# Redesigning a minibinder against a mussel CARD domain-containing protein

A phenylalanine on one of the target's helices was the only aromatic residue in the site explored here. Around it lay leucines, isoleucines and methionines, interspersed with charged side chains. The target was a CARD domain-containing protein from Unionidae, the freshwater mussels, and the sequence used may cover only part of it.

Target sequence: MADRLPSNTVRKLVNHWGTITQNLQLNDIVGFMISDGTFTKEELAKIKRLPTSRGTEEFLYLLTKKPSRVFNSFLEALRNSNYNDIADIFDESMGLEDNGDDRQAHVFLSEQHHKMYYLQQENEMLRDEIEILMNRFRLVEEGAGKEASAIITTDMAHLARENEELKEEVRELRKKLETSSRKSKSCFLL

Starting binder: SMTESDKIYMEAFRKILEIILEAAKRRGVSDEDLERIRRDEKKAKTPRERLALAFELLEKIESQ

The two are predicted to dock like this:
Amino acid sequence: MADRLPSNTVRKLVNHWGTITQNLQLNDIVGFMISDGTFTKEELAKIKRLPTSRGTEEFLYLLTKKPSRVFNSFLEALRNSNYNDIADIFDESMGLEDNGDDRQAHVFLSEQHHKMYYLQQENEMLRDEIEILMNRFRLVEEGAGKEASAIITTDMAHLARENEELKEEVRELRKKLETSSRKSKSCFLL
Amino acid sequence: SMTESDKIYMEAFRKILEIILEAAKRRGVSDEDLERIRRDEKKAKTPRERLALAFELLEKIESQ
């Protein structure tokens, strides 16, 4: 029998969807999640073909369809990777109730699935058609076709490098914000 | 508005289309056809529209 996520957990995930997708770098936690066999290679490949923020949204959507033990592994990965602020969203001791009903969360997740599905299909079709174009152009103009192919490869490599650099900057800023937040709490108690 | 992925594709296709346009000129595609493709590229709003222009131009090269 599948051990589905509690409705309250799903609602919290939906209510904080934007915050999570803006602040979570999947590469920080994927190694932990892979070692438990919690995601298939096909699922991870779909995520990796998407731009970084869209990949995180696809990951969260898949997480809502996985057993609770996978969500628990996600929480452990978050805490092991210094994402305690995200993990704390799901801690019942925080006392915050979500404001939505189950139908609102379901509608939101259905819309996210639809959006991600079409973006994945569009991206795959563009990549396939580019390959066809480049192969045909190389038959006509080998030198120019190689130059055009190098431009596509170079531009995609630039995006990947820039995303990694931004991820590192965001992680450093998050560490600074977490330290500042803890100091602020201590001051108020004094 | 346009995603970051769309912006990357749009710029890459602009560069690729320029390369194919130069090849088309060398291969005798008419200046009228080349100018129309350049006008249509400026009007294209999506990566798919620009890619379609690249395929169209390639067909003109292949028919030379």
């Amino acid at each position: 029998m599948a051990d589905r996520l509690p409705s309250n957990t799903v609602r919290k995930l939906v209510n904080h969807w934007g915050t999570i997708t803006q602040n979570l770098q999947l590469n920080d936690i994927v190694g932990f999640m892979i070692s438990d066999g919690t995601f298939t290679k096909e699922e991870l490949a779909k995520i990796k073909r998407l731009p970084t923020s869209r990949g995180t949204e696809e990951f969260l959507y898949l997480l809502t369809k996985k057993p609770s033990r996978v969500f628990n592994s996600f929480l452990e990965a978050l805490r092991n990777s210094n994402y305690n602020d995200i993990a704390d969203i799901f801690d019942e001791s925080m006392g915050l109730e979500d404001n939505g009903d189950d139908r609102q969360a379901h509608v939101f997740l259905s819309e996210q699935h639809h959006k991600m599905y079409y973006l994945q299909q569009e991206n795959e079709m563009l990549r396939d058609e580019i390959e066809i174009l480049m192969n045909r152009f190389r038959l006509v103009e080998e030198g120019a076709g190689k130059e055009a192919s190098a431009i596509i490869t170079t531009d995609m490599a630039h995006l990947a490098r820039e995303n990694e650099e931004l991820k590192e900057e965001v992680r450093e800023l998050r560490k600074k914000l977490e330290t500042s937040s803890r100091k602020s709490k201590s001051c108020f108690l004094l | 508005s346009m995603t970051e992925s769309d912006k990357i594709y749009m710029e890459a296709f602009r560069k690729i289309l320029e390369i194919i346009l130069e090849a088309a000129k060398r291969r005798g595609v008419s200046d009228e056809d080349l100018e129309r493709i350049r006008r249509d590229e400026k009007k294209a709003k999506t990566p798919r529209e620009r890619l379609a222009l690249a395929f169209e131009l390639l067909e003109k090269i292949e028919s030379q």

All structures and changes in binding came from computation, not from experiment. The 64-residue binder met the site with its first and third helices, and each variant was made from the best design so far and compared with it. Substitutions are always in the binder, while residues numbered above 64 belong to the target.

1. S5Q was predicted to be advantageous. Near the start of helix 1, serine had only grazed the target's P51. The longer glutamine rested against both P51 and N123, although the binder's R27 lost a side-chain contact with V140. Extra reach probably helped at this edge of the site, and the variant became the best design so far.

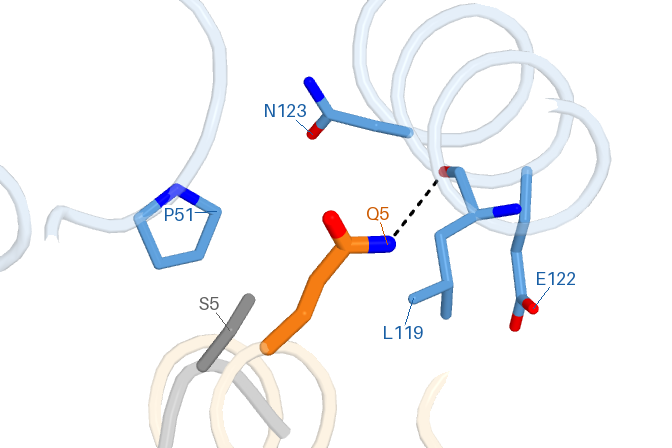
S5Q beside the target's P51, L119, E122 and N123, with the old side chain in gray, the new one in orange and target residues in blue. Only one of the repeated predictions is pictured each time, with dashes for its possible hydrogen bonds; the description keeps to bonds found in a majority of the models.

2. With Y9Q, predicted affinity fell sharply. In helix 1, the tyrosine had hydrogen-bonded to N123 while lying against L126, I130 and M156. Glutamine can form hydrogen bonds but has no ring to cover those hydrophobic residues. That may explain the loss, though the variant could not be placed reliably on the target. Y9 stayed.

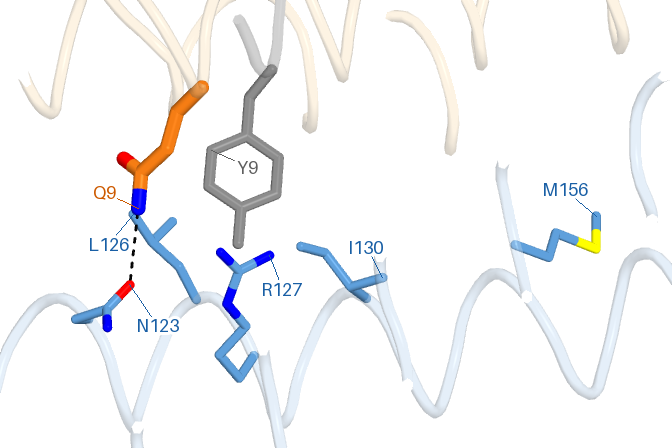
Y9Q with the target's N123, L126, R127, I130 and M156.

3. I8F, I19V and I20M, all in helix 1, were together expected to enhance affinity. F8 lay against D155 and M156, where isoleucine had touched M156 and L159. The smaller V19 kept A144 and E147 but gave up F137 and A148, while the flexible M20 held F137 and also reached L133. No single substitution could be credited, and all three were carried forward.

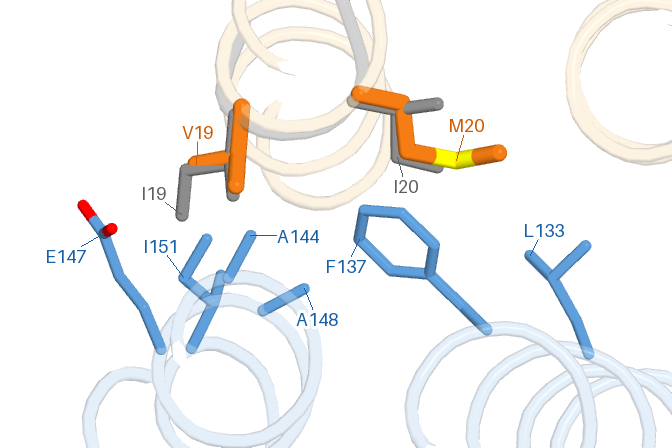
I19V and I20M with the target's L133, F137, A144, E147, A148 and I151.

4. L51Y, in helix 3, was predicted to be severely damaging. The binder's leucine had rested against E129, and with tyrosine there was no dependable model of the complex. A large, rigid ring may have been hard to accommodate so close to the target helix. Leucine was retained.

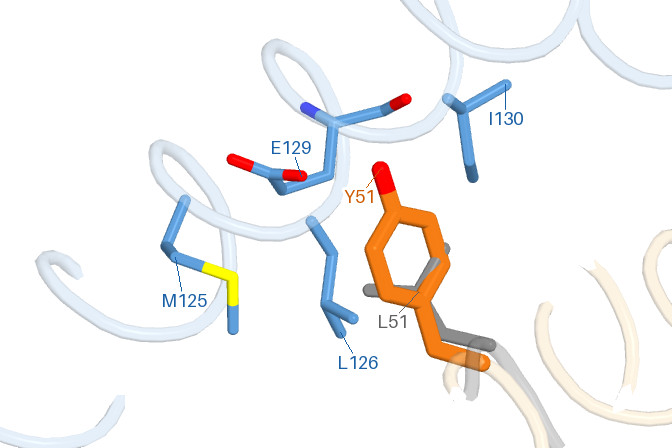
L51Y, laid onto the earlier design's pose, with the target's M125, L126, E129 and I130.

5. Y9Q, now in the design containing F8, V19 and M20, was expected to reduce affinity. Glutamine touched M156 but replaced neither the tyrosine's hydrogen bond to N123 nor its contacts with L126 and I130. Nearby, the binder's Q5 lost its hold on N123 and the L119 backbone, suggesting that the ring also steadied its neighbors. The variant was dropped.

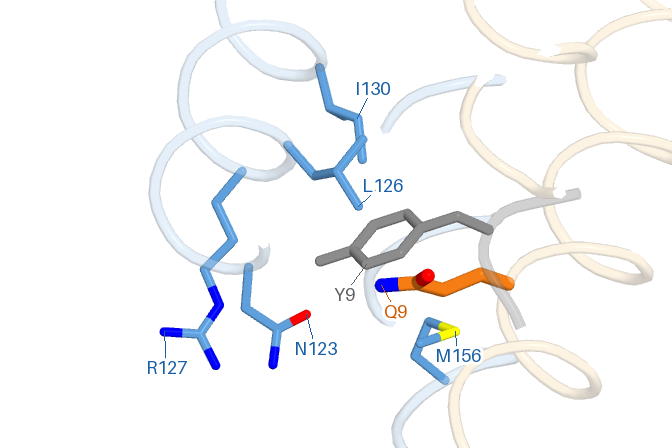
Y9Q among the target's N123, L126, R127, I130 and M156.

6. Predicted affinity fell with Y9N. Asparagine made no lasting contact with the target, and Q5 lost its hydrogen bond to the L119 backbone. This short, polar side chain seemed unable to span the distance that tyrosine had bridged to N123, L126 and I130, so tyrosine remained.

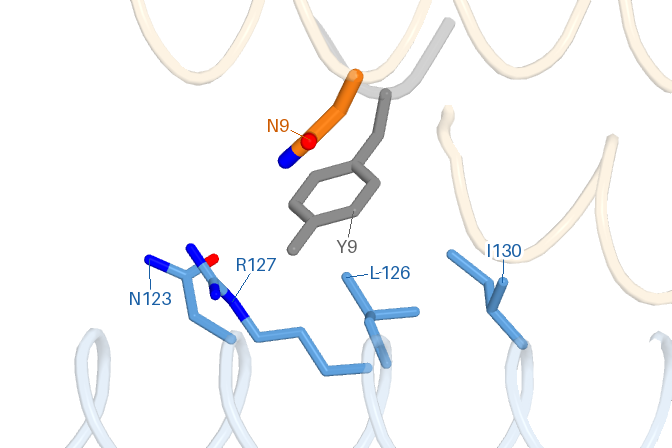
Y9N with the target's N123, L126, R127 and I130.

7. The combination of Y9R, R26V and R48T was predicted to be highly damaging. It removed the tyrosine ring along with the salt bridges from R26 in helix 1 to E141 and from R48 in helix 3 to E122. No trustworthy binding arrangement emerged, and the blame could not be divided. None of the substitutions was kept.

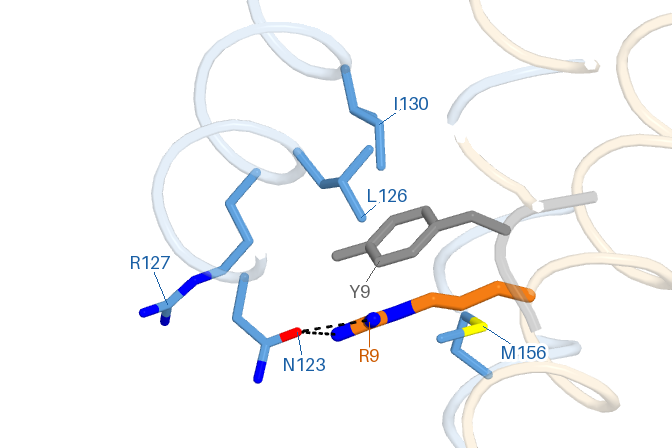
Y9R with the target's N123, L126, R127, I130 and M156.

8. L51H was expected to reduce affinity. Where leucine had leaned on E129, histidine hydrogen-bonded to it and touched L126 and I130. Across the interface, however, the binder's hydrogen bonds from Y9 to N123 and from Q5 to L119 disappeared. Like tyrosine here, histidine may have fitted poorly because of its rigid ring. L51 stayed.

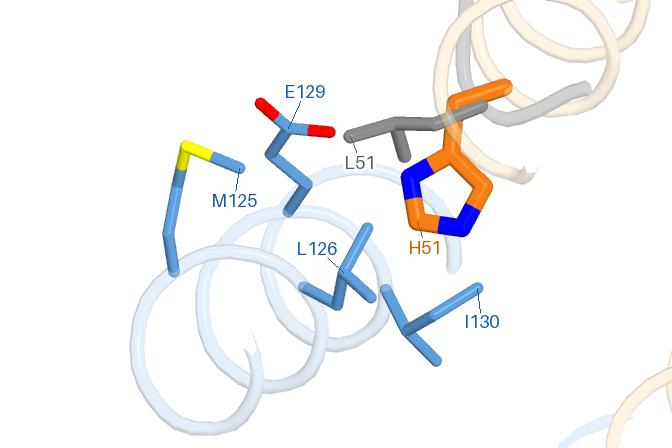
L51H with the target's M125, L126, E129 and I130.

9. I16P was predicted to be tolerated. Proline kept the isoleucine's contacts with I151 and I152 and added A148, while the binder's K15 lost its salt bridge to D155. Gains and losses may have balanced, but proline usually destabilizes the middle of a helix, so the result deserved caution. I16 was retained.

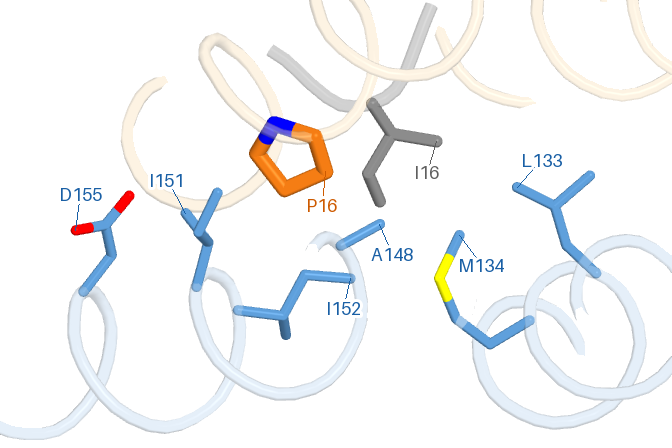
I16P with the target's L133, M134, A148, I151, I152 and D155.

10. When Q5Y, F13Y and L58Q were combined, predicted affinity fell. In helix 1, Y5 touched P51, N123 and L126 of the target but lacked the glutamine's hydrogen bond to L119, and Y13 met I130 as phenylalanine had. In helix 3, Q58 kept the leucine's partners, L133, R136 and F137, and hydrogen-bonded to the R136 backbone. Polar groups near hydrophobic surfaces may have been costly, but no substitution was isolated. The set was discarded.

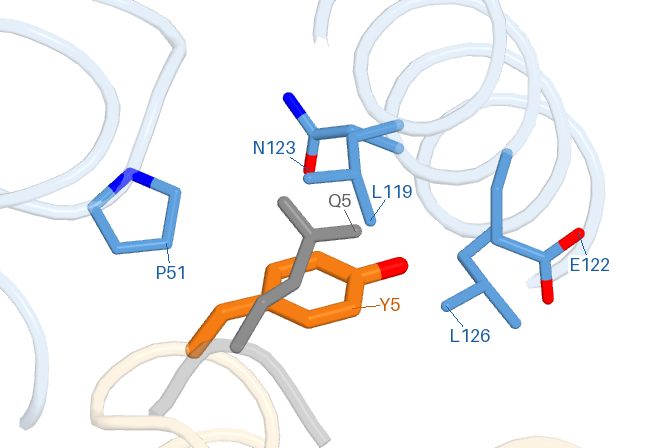
Q5Y with the target's P51, L119, E122, N123 and L126.

11. A12L was expected to enhance affinity. Alanine, in helix 1, had scarcely reached I151, I152 and D155, whereas leucine settled against I152 and D155 without disturbing other contacts. It probably filled spare room with nonpolar surface, and this variant became the best design so far.

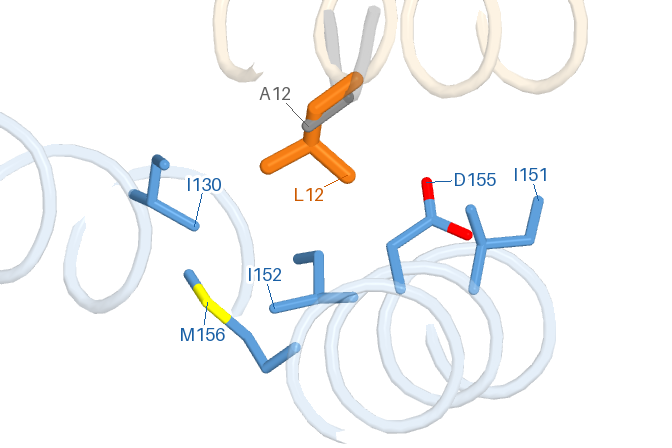
A12L with the target's I130, I151, I152, D155 and M156.

12. R27K left predicted affinity about level. At the far end of helix 1, lysine preserved the arginine's hydrogen bond to the V140 backbone and its contact with E141, but not the salt bridge. The binder's R26 still paired with E141, which may have made that loss inexpensive. Arginine stayed.

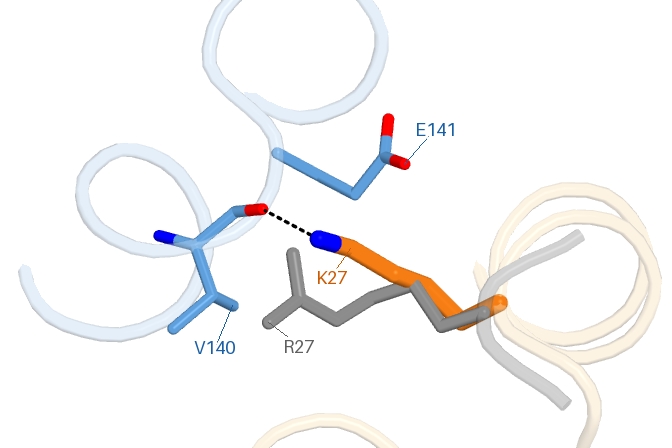
R27K with the target's V140 and E141.

13. Y9Q, this time alongside L12, was predicted to be very damaging. Glutamine merely brushed N123 and L126, losing the tyrosine's hydrogen bond and its contact with I130. Q5 again let go of L119 and N123. The added leucine apparently could not make up for the missing ring, and the variant was set aside.

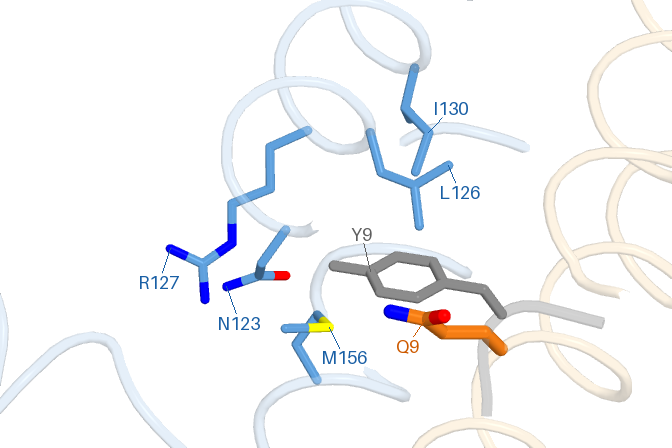
Y9Q next to the target's N123, L126, R127, I130 and M156.

14. T46N was predicted to be tolerated. Neither threonine nor asparagine made persistent contact with the target from this loop before helix 3. Exchanging small polar residues away from the interface plausibly changed little, and T46 was kept.

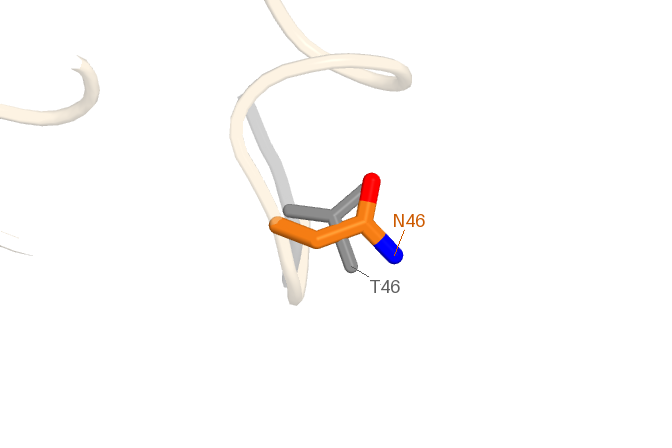
T46N, with no target residue close enough to be drawn.

15. Q5S, F8K and Y9R together were expected to reduce affinity greatly. S5 lost the glutamine's contacts with L119 and N123. K8 kept L159 and formed a salt bridge with E162, but gave up D155 and M156. R9 still hydrogen-bonded to N123 without covering L126 or I130. Polar contacts seemed a poor exchange for aromatic packing, although the individual effects were unresolved. Nothing was carried forward.

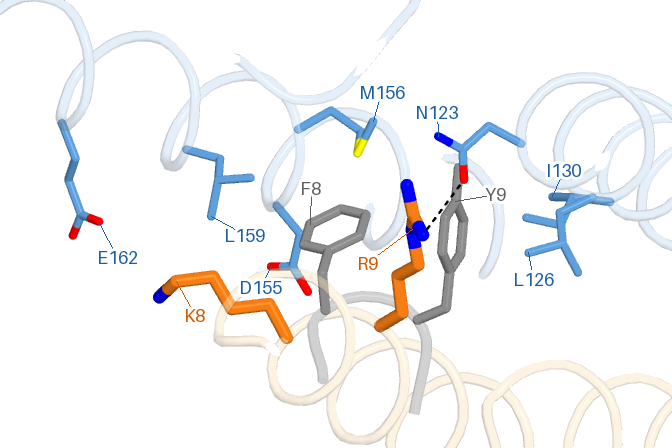
Y9R and F8K with the target's N123, L126, I130, D155, M156, L159 and E162.

16. Predicted affinity barely moved with I61M. Near the end of helix 3, isoleucine had only skimmed F137, V140 and E141, and methionine made firmer contact with F137. Elsewhere, the binder's R27 lost its salt bridge to E141 and P47 parted from L126, perhaps offsetting the gain. I61 remained.

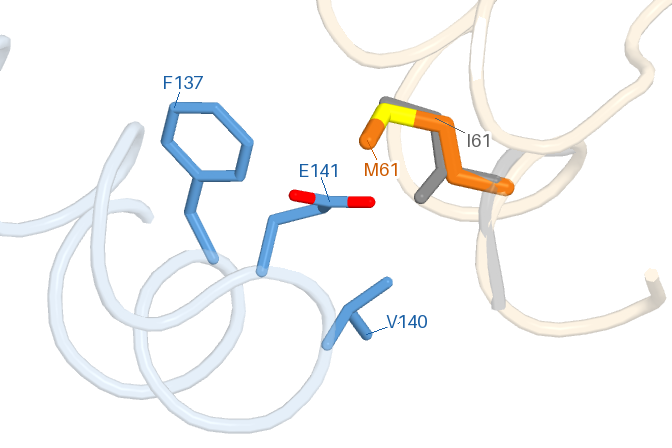
I61M with the target's F137, V140 and E141.

17. For Y9P, L12D and M20L together, predicted affinity fell steeply. The binder shifted on the target: P9 hardly touched I130, D12 lost the leucine's contacts with I152 and D155, and L20 kept F137 but not L133. Proline could have strained helix 1, and aspartate could have been repelled by D155, but these effects were not separated. The variant was dropped.

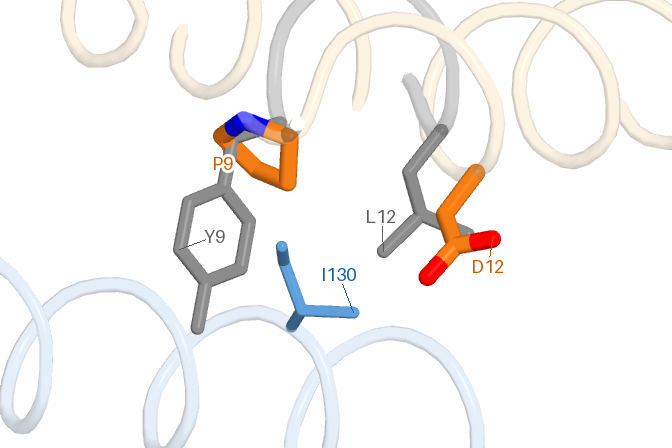
Y9P and L12D with the target's I130, the old binder laid onto the new pose.

18. R48Q was predicted to be tolerated. Early in helix 3, arginine had touched M125 and formed a salt bridge with E122. Glutamine hydrogen-bonded to E122 instead, and the binder's D6 came near that same negative charge. A neutral partner for E122 seemed sufficient, but without a gain R48 stayed.

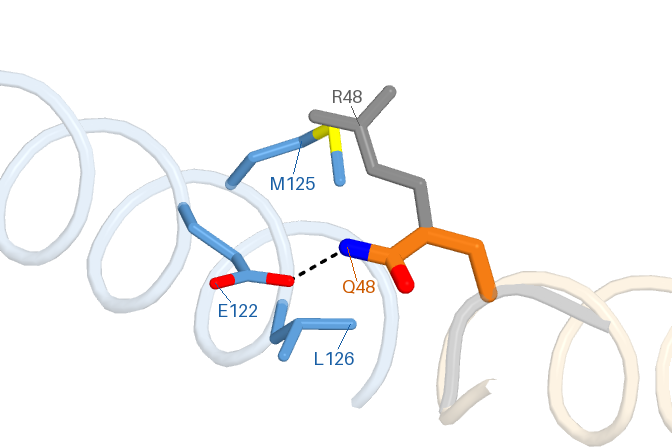
R48Q with the target's E122, M125 and L126.

The best design overall was variant 11, carrying S5Q, I8F, A12L, I19V and I20M. Its predicted affinity was far higher than that of the starting binder, and its interface was modelled with confidence.

Final binder: SMTEQDKFYMELFRKILEVMLEAAKRRGVSDEDLERIRRDEKKAKTPRERLALAFELLEKIESQ

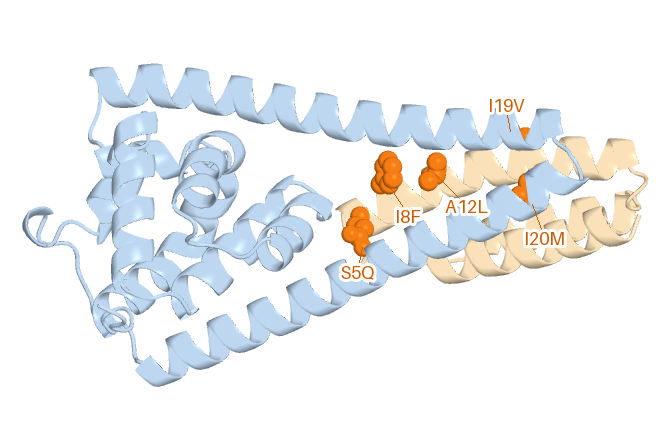
The whole final complex, with the target in pale blue, the binder in pale orange and side chains that differ from the start as orange spheres.

## What this target wants from a binder

Above all, the predictions favored tyrosine at binder position 9, with its ring against L126 and I130 and a hydrogen bond to N123. Every variant that replaced it fared worse. They also favored glutamine at position 5, reaching N123 and the L119 backbone, and leucine at position 12, filling the space beside I152 and D155.

Nonpolar side chains supplied much of the remaining modelled interface. The binder's F8, V19 and M20 were favored as a group, while F13 covered L126 and I130, and M20, F55 and L58 gathered around L133 and F137. Polar contacts at the edges looked more adaptable, since lysine at 27 and glutamine at 48 were each tolerated.

The predictions argued against small polar residues at position 9 and against tyrosine or histidine in place of the binder's L51. More tentatively, because the evidence came from combined substitutions, they discouraged charged or polar replacements at positions 8, 12 and 58. New hydrogen bonds and salt bridges did not by themselves raise predicted affinity when established contacts were lost.